The target is FAD assembly factor SdhE: MTHDDRVKKLRFRAWRRGFRELDLLMGAFADQHLARLDDQGLDAFEALLGENDQDVYAWIIGQSEPPAPFRTEVFDLIRSFRFFARNALGEQGG

The starting antibody Fv, numbered sequentially along each chain, is: VH: EVQLVESGGGLVKPGGSLKLSCAASGFTFSNYSMSWVRQTPEKRLELVAHIDKKGSKTYYPDTVKGRFTISRDNAKNTLYLQMSSLKSEDTAMYYCTRILHVNLASGYWGQGTTLTVSS VL: DIVMTQSHKFMSTSVGDRVSITCKASQDVSIYLAWYQQRPGQSPKLLIYSLIARHTGVPDRFTGSGSGTDFTFTISSVQAEDLAVYYCQQNDSYLWTFGGGTKLEIK

Computed backbone of the complex, before any changes:
């Protein structure tokens, strides 16, 4: 499977988790940033897609800490993406 | 722990050639893209070359394109920079760097090796 | 090329002060902004990547913020060991570029 094909598959999965807020976040992240990840980065993203939606969302918004296997550069990038998107909109104070 | 050790620097006349090496240890070398970054006497940091984890894609700024070649030997855990047609403006400290999985930041830096190009 | 500008080449401060270093990109680089510290006689060290993420072992007094062109690196309570030059880097491109550096001097 090529890197491009893998990215397309992961983008599709990111939009279709069935949790609205997380789908919008992870899907938009995947559309904008997933292609820049190397294969190890894609592995970490795929691992997040395999986790419970409410747990992943709680980790991203800071309600709880991710377990050690999910404390990855990709997880940090997703949080930076969320931070940037909220600041770019500017209206809700974060 | 992660170690990057550069070698091969020295004094070279303009037009000369030199090959730098970077010995990597403490991590799975083949899992990471790598780069060379130089620091000029004026303390500016400049990308010199970047190579993907397989060694199949390379990137060079126009200032060195055609004169410098980055390569890697994943069996020997070694990164290389072949430099030719050297100019005085190539005088710098040359750093080997390991790139993050998520972007093109240099997560780890060696101690550097000095190239001086002078008549 | 994306030009990264650090308008202050030098800044002077005291232990315990809050200090902010700025960096401006010539075009939008999204979240692909990093900050490096170089202490005297040492190699650069990654502190902040992806706009706000602290690299392994970096104390929480170091923070990053900003938008796609205007970025700020803040030390909340300066320590003596923070005497260094600080560089920003955009890595939105495979031909990434650095700012000119800001030297923090400690009184």
């Amino acid at each position: 499977m090529t890197h491009d094909d893998r990215v397309k598959k992961l983008r599709f999965r990111a939009w279709r988790r069935g949790f609205r807020e997380l789908d919008l976040l992870m899907g938009a992240f995947a559309d904008q940033h997933l292609a820049r990840l190397d294969d190890q980065g894609l592995d970490a993203f795929e691992a997040l897609l395999g986790e419970n939606d409410q747990d992943v969302y709680a980790w991203i918004i800071g309600q709880s800490e991710p377990p050690a296997p999910f404390r990855t550069e990709v997880f940090d990038l997703i949080r930076s993406f969320r931070f940037f998107a909220r600041n770019a909109l500017g209206e809700q104070g974060g | 722990e992660v170690q990057l050790v550069e070698s091969g620097g020295g004094l070279v006349k303009p037009g000369g050639s030199l090959k730098l090496s970077c010995a990597a240890s403490g991590f799975t070398f083949s899992n990471y893209s790598m780069s060379w970054v130089r620091q000029t006497p004026e303390k500016r940091l400049e990308l010199v070359a970047h190579i993907d984890k397989k060694g199949s894609k390379t990137y060079y700024p126009d200032t060195v394109k055609g004169r410098f070649t980055i390569s890697r030997d994943n069996a020997k855990n070694t990164l290389y920079l072949q430099m030719s047609s050297l100019k005085s403006e190539d005088t710098a400290m040359y750093y080997c760097t390991r790139i993050l999985h998520v972007n093109l930041a240099s997560g780890y830096w060696g101690q550097g090796t000095t190239l001086t190009v002078s008549s | 090329d994306i030009v990264m500008t650090q308008s202050h080449k030098f800044m002077s401060t005291s232990v315990g002060d809050r200090v902010s270093i700025t960096c401006k990109a010539s075009q939008d680089v999204s979240i692909y902004l990093a900050w490096y510290q170089q202490r005297p006689g040492q190699s650069p060290k990654l502190l902040i990547y992806s706009l706000i993420a602290r690299h392994t072992g970096v104390p929480d007094r170091f923070t990053g913020s900003g938008s796609g062109t205007d970025f700020t690196f803040t030390i909340s309570s300066v320590q003596a060991e923070d005497l260094a030059v600080y560089y920003c880097q955009q890595n939105d491109s495979y031909l990434w570029t650095f700012g000119g550096g800001t030297k923090l001097e400690i009184k």

All structures and binding outcomes here are computer predictions, not measurements.

Problem: The first round substitutes N to S at heavy position 31 and S to P at heavy position 106. Heavy N31 hydrogen-bonds to and rests against target Q40, while heavy S106 has no stable contact. Does the variant gain or lose predicted affinity?

Solution: It gains predicted affinity and becomes the incumbent, the design on which new substitutions are made. Heavy S31 only grazes target Q40, whose hydrogen bond with heavy K53 gives way to one with heavy H101. Light I31 now reaches target F81. Proline may steady the heavy CDR3 loop, but neither substitution is tested alone.

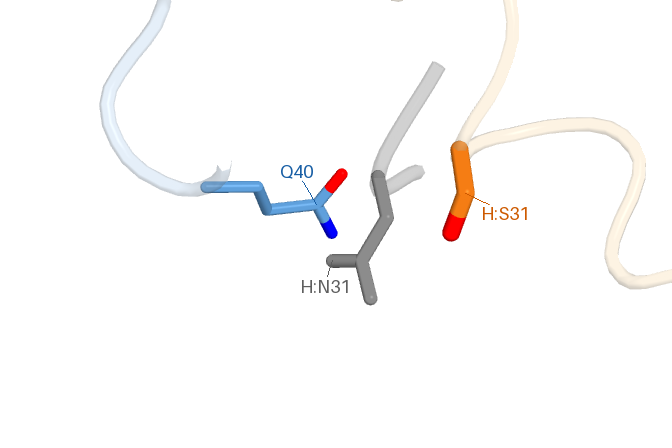
N to S at heavy position 31 beside target Q40, with the old side chain gray, the new one orange and the target blue. These views use one predicted model apiece and draw its polar contacts as dashes; the description keeps to bonds found in a majority of the models.

Problem: Take H to R at heavy position 101 and N to T at heavy position 103. The histidine hydrogen-bonds to target Q40 and, through backbone, to E73; the asparagine has no regular partner. Is predicted binding weaker or stronger?

Solution: Stronger in the model, so both substitutions carry forward. The arginine keeps those bonds, and the threonine brushes target E73 and L77. Such similar contacts leave the gain largely unexplained.

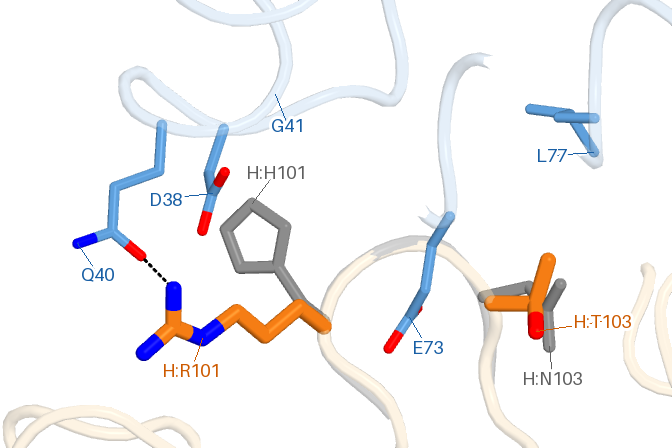
H to R at heavy position 101 and N to T at 103, with target D38, Q40, E73 and L77.

Problem: Consider R to S at heavy position 101 and Y to S at light position 49. The arginine lies against target Q40 and the tyrosine against target D76, each with a hydrogen bond. Should we expect a boost in binding?

Solution: No, expect a steep decline; the incumbent stays. Heavy S101 bonds to target E73 but gives up Q40, and light S49 loses target D76. Serine is probably too short to fill either role, though the two losses cannot be separated.

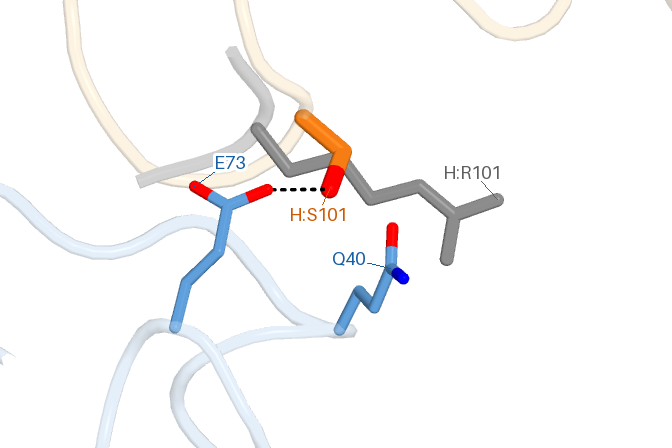
R to S at heavy position 101, with target Q40 and E73.

Problem: This round substitutes R to Y at heavy position 101, which contacts target Q40 and E73, and S to M at light position 30, which skims target H33 and F84. Does the pair favour or disfavour predicted binding?

Solution: Neither, by prediction, and the incumbent stands. The tyrosine lies against target Q40, G41 and E73 without the Q40 hydrogen bond, while the methionine meets target H33. Added packing may offset the lost bond.

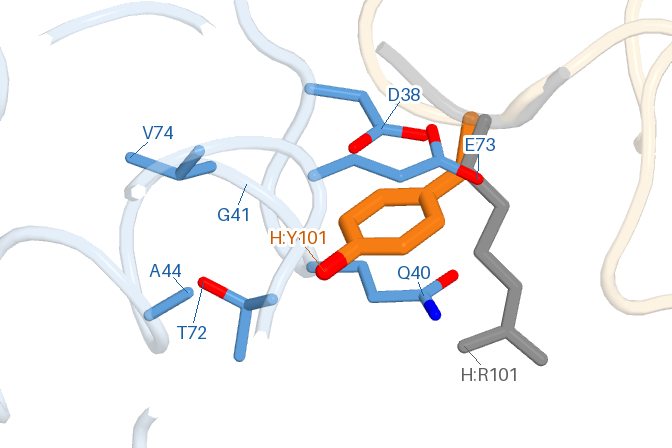
R to Y at heavy position 101, among target residues including Q40, G41 and E73.

Problem: Substitute T to Q at heavy position 103, S to G at light position 50 and D to S at light position 92. The old residues respectively brush target E73 and L77, make a backbone hydrogen bond with S80, and form a salt bridge with R36. How does the modelled interaction change?

Solution: It is diminished in the model, and the variant is dropped. The glutamine packs against target L77 and the glycine keeps the backbone bond, but light S92 holds target R36 only by a backbone bond. The missing charge pair is one possible cause, glycine's flexibility another.

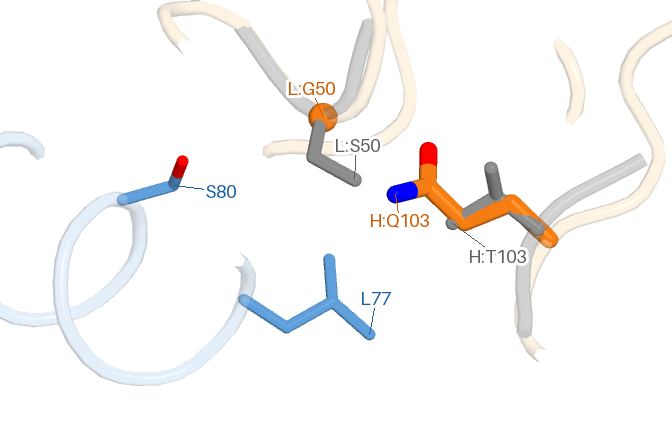
S to G at light position 50 and T to Q at heavy position 103, with target L77 and S80.

Problem: Take I to S at heavy position 99, G to A at heavy position 107 and S to N at light position 93. None of the old residues consistently touches the target. Summarise the consequence for binding.

Solution: Enhanced predicted binding, and a new incumbent. The new residues also stay off the target, but heavy T103 settles against target L77. An indirect effect on loop shape is plausible, with no single substitution isolated.

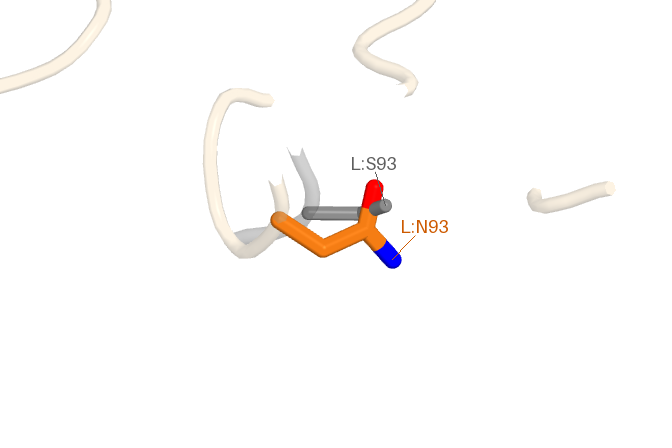
S to N at light position 93, with no target residue close enough to draw.

Problem: Now try S to T at heavy position 56 and W to F at light position 96, both sites without lasting target contact. Is predicted affinity gained or lost?

Solution: Predicted affinity is lost, so the incumbent remains. Neither new residue engages the target, yet the backbone bond between light G66 and target N87 disappears, perhaps through a small shift in docking.

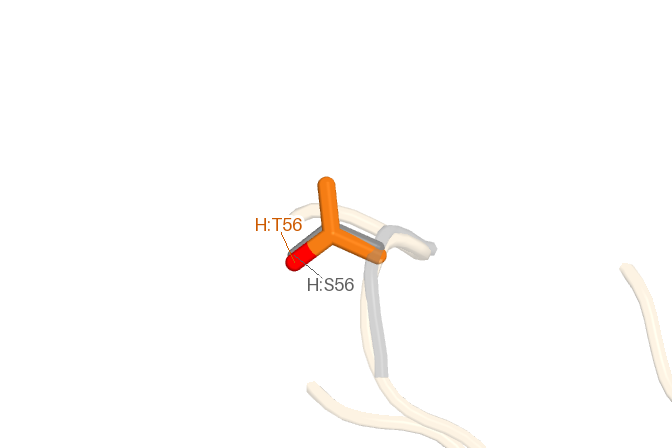
S to T at heavy position 56, with no target residue in range.

Problem: Pair the same W to F at light position 96 with H to F at light position 55, likewise off the target. Weaker or stronger?

Solution: Neither; predicted binding is about level and the incumbent stays. Neither phenylalanine finds a target partner. This points toward heavy T56 as the previous round's liability, unless light F55 is compensating here.

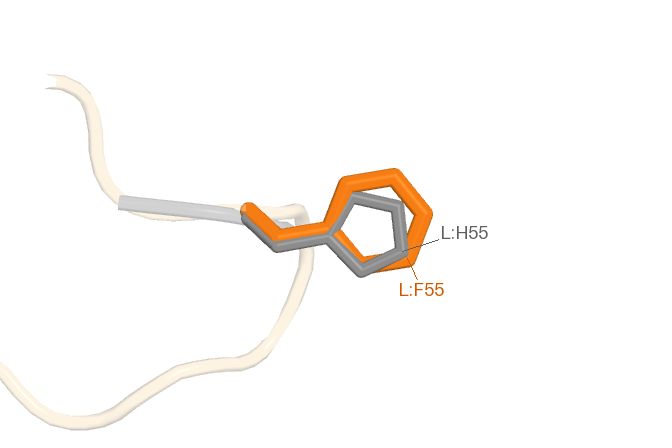
H to F at light position 55, with no target residue near enough to show.

Problem: Substitute N to H at light position 91 and D to N at light position 92. The old asparagine grazes target R36, which the aspartate holds by a salt bridge and a backbone bond. Should we expect a boost?

Solution: No, expect little change, and the incumbent is kept. Light H91 has no stable contact, while light N92 keeps the backbone bond and replaces the salt bridge with a hydrogen bond. Elsewhere, heavy R101 loses a salt bridge to target D38 as heavy T103 gains a bond to target E73. A neutral polar partner seems acceptable to target R36.

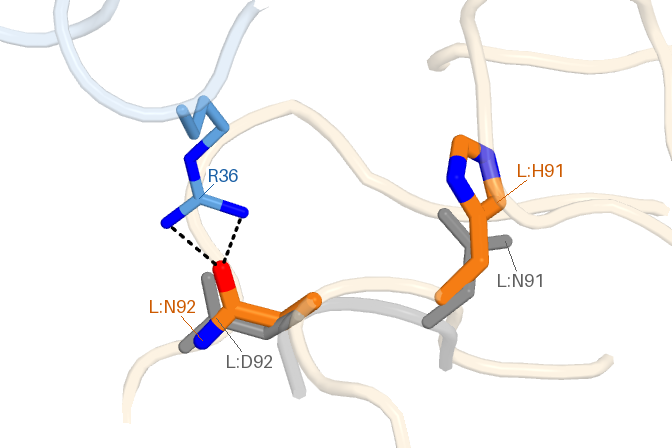
N to H at light position 91 and D to N at 92, with target R36.

Problem: Consider T to E at heavy position 103, S to D at light position 50 and I to M at light position 52. The threonine touches target L77, the serine bonds to target S80, and the isoleucine covers target S80 and F83. Is binding favoured or disfavoured?

Solution: Strongly disfavoured in the prediction, and the variant is discarded. The model cannot place the binder reliably, so there are no contacts to read. Two new negative charges near the target's hydrophobic L77 and acidic E73 and D76 may be responsible.

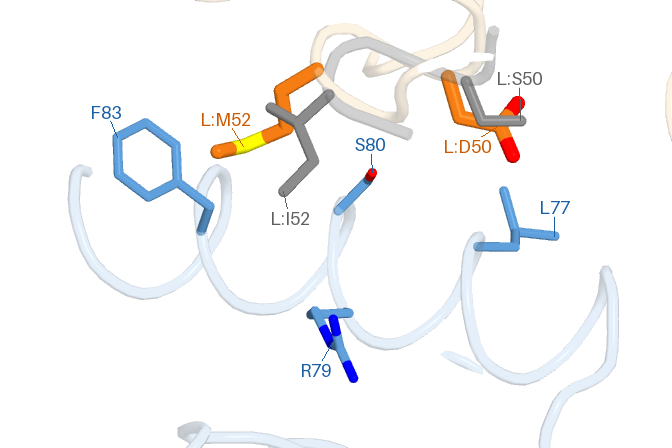
S to D at light position 50 and I to M at 52, with target L77, R79, S80 and F83.

Problem: This round substitutes L to F at heavy position 100, which leans on target E73, and S to A at light position 50, which has the backbone bond to target S80. State how the interaction changes.

Solution: The predicted interaction is essentially unaltered, leaving the incumbent in place. Both contacts persist, suggesting that the serine's hydroxyl is dispensable and that heavy position 100 has room for a ring.

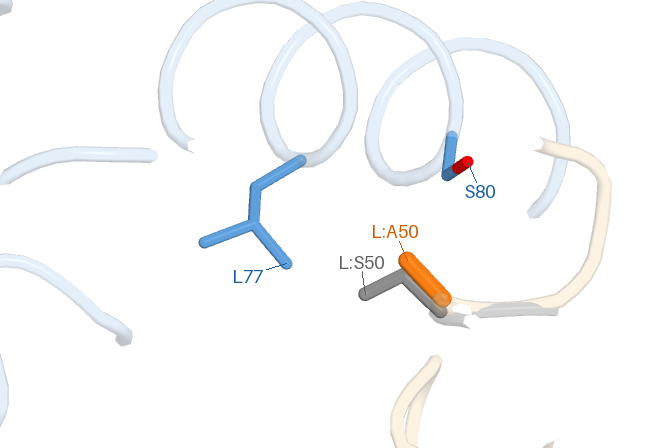
S to A at light position 50, with target L77 and S80.

Problem: Take R to K at heavy position 101 and A to S at light position 53. The arginine bonds to target D38, Q40 and E73, and the alanine rests on target D76. What is the consequence for binding?

Solution: Roughly unaltered predicted binding, so the incumbent holds. The lysine keeps the packing against target Q40 and the E73 backbone bond, and the serine still touches target D76. Arginine's salt bridge and additional hydrogen bond appear nonessential here.

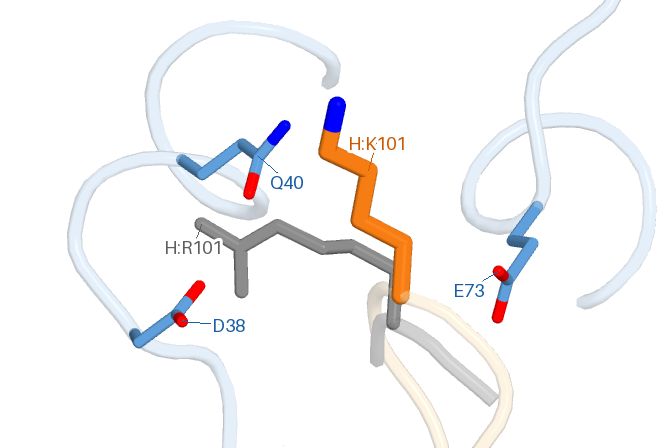
R to K at heavy position 101, with target D38, Q40 and E73.

Problem: Substitute I to L at light position 31 and Y to G at light position 32. The isoleucine nestles among target H33, L77, S80, F81 and F84; the tyrosine lies against target H33 and R36, hydrogen-bonding to H33. Does the variant gain or lose predicted affinity?

Solution: It loses a great deal of predicted affinity and is set aside. The leucine keeps all those contacts except target L77, but the glycine keeps none, and light L51 and S65 slip off target F83. Removing the ring is the likelier cause, though it is not isolated.

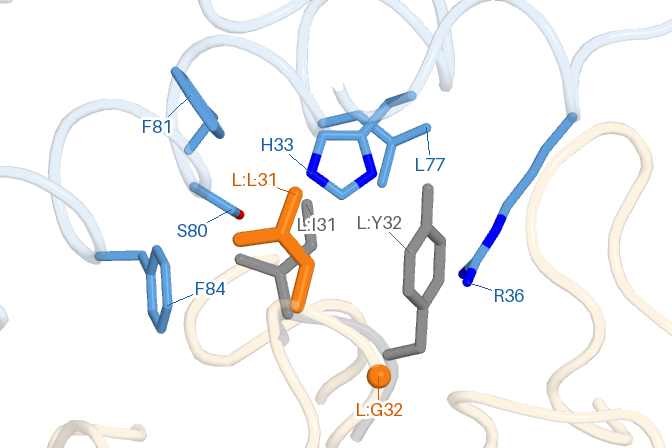
I to L at light position 31 and Y to G at 32, with target H33, R36, L77, S80, F81 and F84.

Problem: Try Y to F at light position 32, the partner of target H33 and R36, with S to V at light position 50, the partner of target S80. Weaker or stronger?

Solution: Predicted binding is weaker, and the incumbent stays. The phenylalanine preserves the packing but cannot hydrogen-bond to target H33, which light I31 also loses. The valine adds contacts with target D76, L77 and S80. Either the missing tyrosine hydroxyl or crowding by valine could explain the decline.

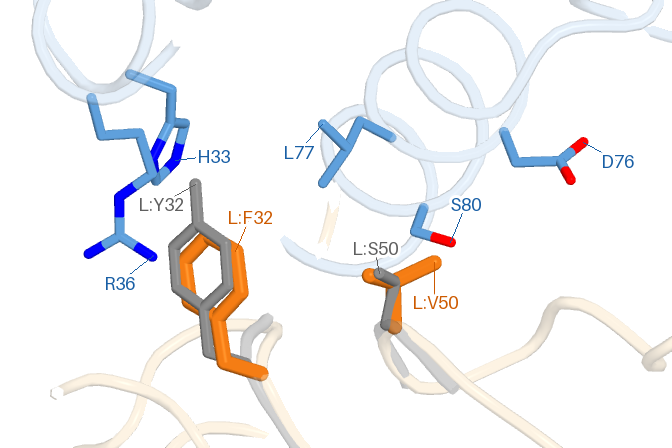
Y to F at light position 32 and S to V at 50, with target H33, R36, D76, L77 and S80.

Problem: Consider K to R at heavy position 53 and D to R at light position 92. The old residues form salt bridges with target D38 and R36, respectively. Should we expect a boost?

Solution: No, expect a sharp decline; neither substitution is kept. Heavy R53 scarcely reaches target D38, and light R92 retains only the backbone bond to target R36. Both salt bridges are gone, and like charges near target R36 probably add repulsion.

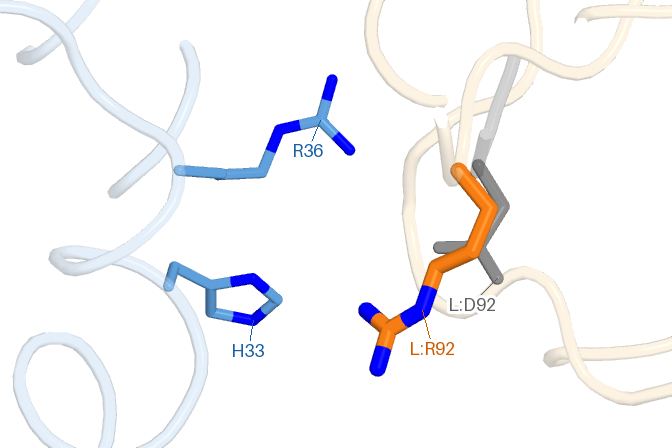
D to R at light position 92, with target H33 and R36.

Problem: Substitute Y to L at light position 49 and S to T at light position 50. The tyrosine packs against and hydrogen-bonds to target D76, and the serine bonds to target S80. Does this favour or disfavour binding?

Solution: It strongly disfavours predicted binding, and the incumbent remains. The leucine hardly meets target D76, although the threonine adds contact with target L77 and another bond to S80. Both rounds that remove light Y49 fare very poorly, suggesting that its reach and hydroxyl matter, though each includes a second substitution.

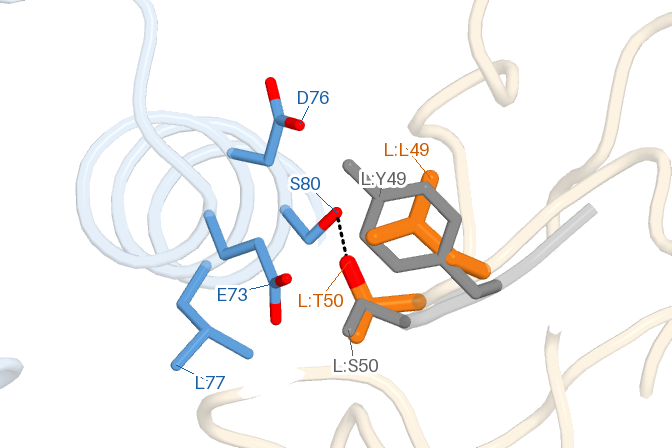
Y to L at light position 49 and S to T at 50, with target E73, D76, L77 and S80.

The best design is the incumbent from round six, predicted to bind far better than the start. It carries heavy S31, S99, R101, T103, P106 and A107, plus light N93: VH: EVQLVESGGGLVKPGGSLKLSCAASGFTFSSYSMSWVRQTPEKRLELVAHIDKKGSKTYYPDTVKGRFTISRDNAKNTLYLQMSSLKSEDTAMYYCTRSLRVTLAPAYWGQGTTLTVSS VL: DIVMTQSHKFMSTSVGDRVSITCKASQDVSIYLAWYQQRPGQSPKLLIYSLIARHTGVPDRFTGSGSGTDFTFTISSVQAEDLAVYYCQQNDNYLWTFGGGTKLEIK

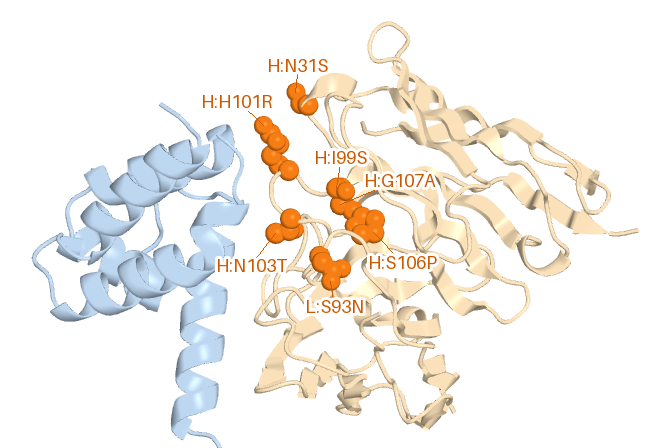
The final complex, with the target pale blue, the binder pale orange and side chains that differ from the start as orange spheres.

What does SdhE want from a binder? The predictions favour hydrophobic side chains at light positions 31, 51 and 52 over target L77, F81, F83 and F84, flanked by tyrosines at light 32 and 49 that hydrogen-bond to target H33 and D76. They favour serine or alanine at light 50, and aspartate or asparagine at light 92 facing target R36. Heavy 101 suits a large side chain that reaches target Q40, such as arginine, lysine or tyrosine, while heavy K53 pairs with target D38 and heavy 100, 102 and 103 cover target E73, V74 and L77.

Although the substitutions come in groups, the predictions argue against replacing either light-chain tyrosine, shortening heavy 101 to serine, branching at light 50, adding acids near target L77, or placing a positive charge opposite target R36.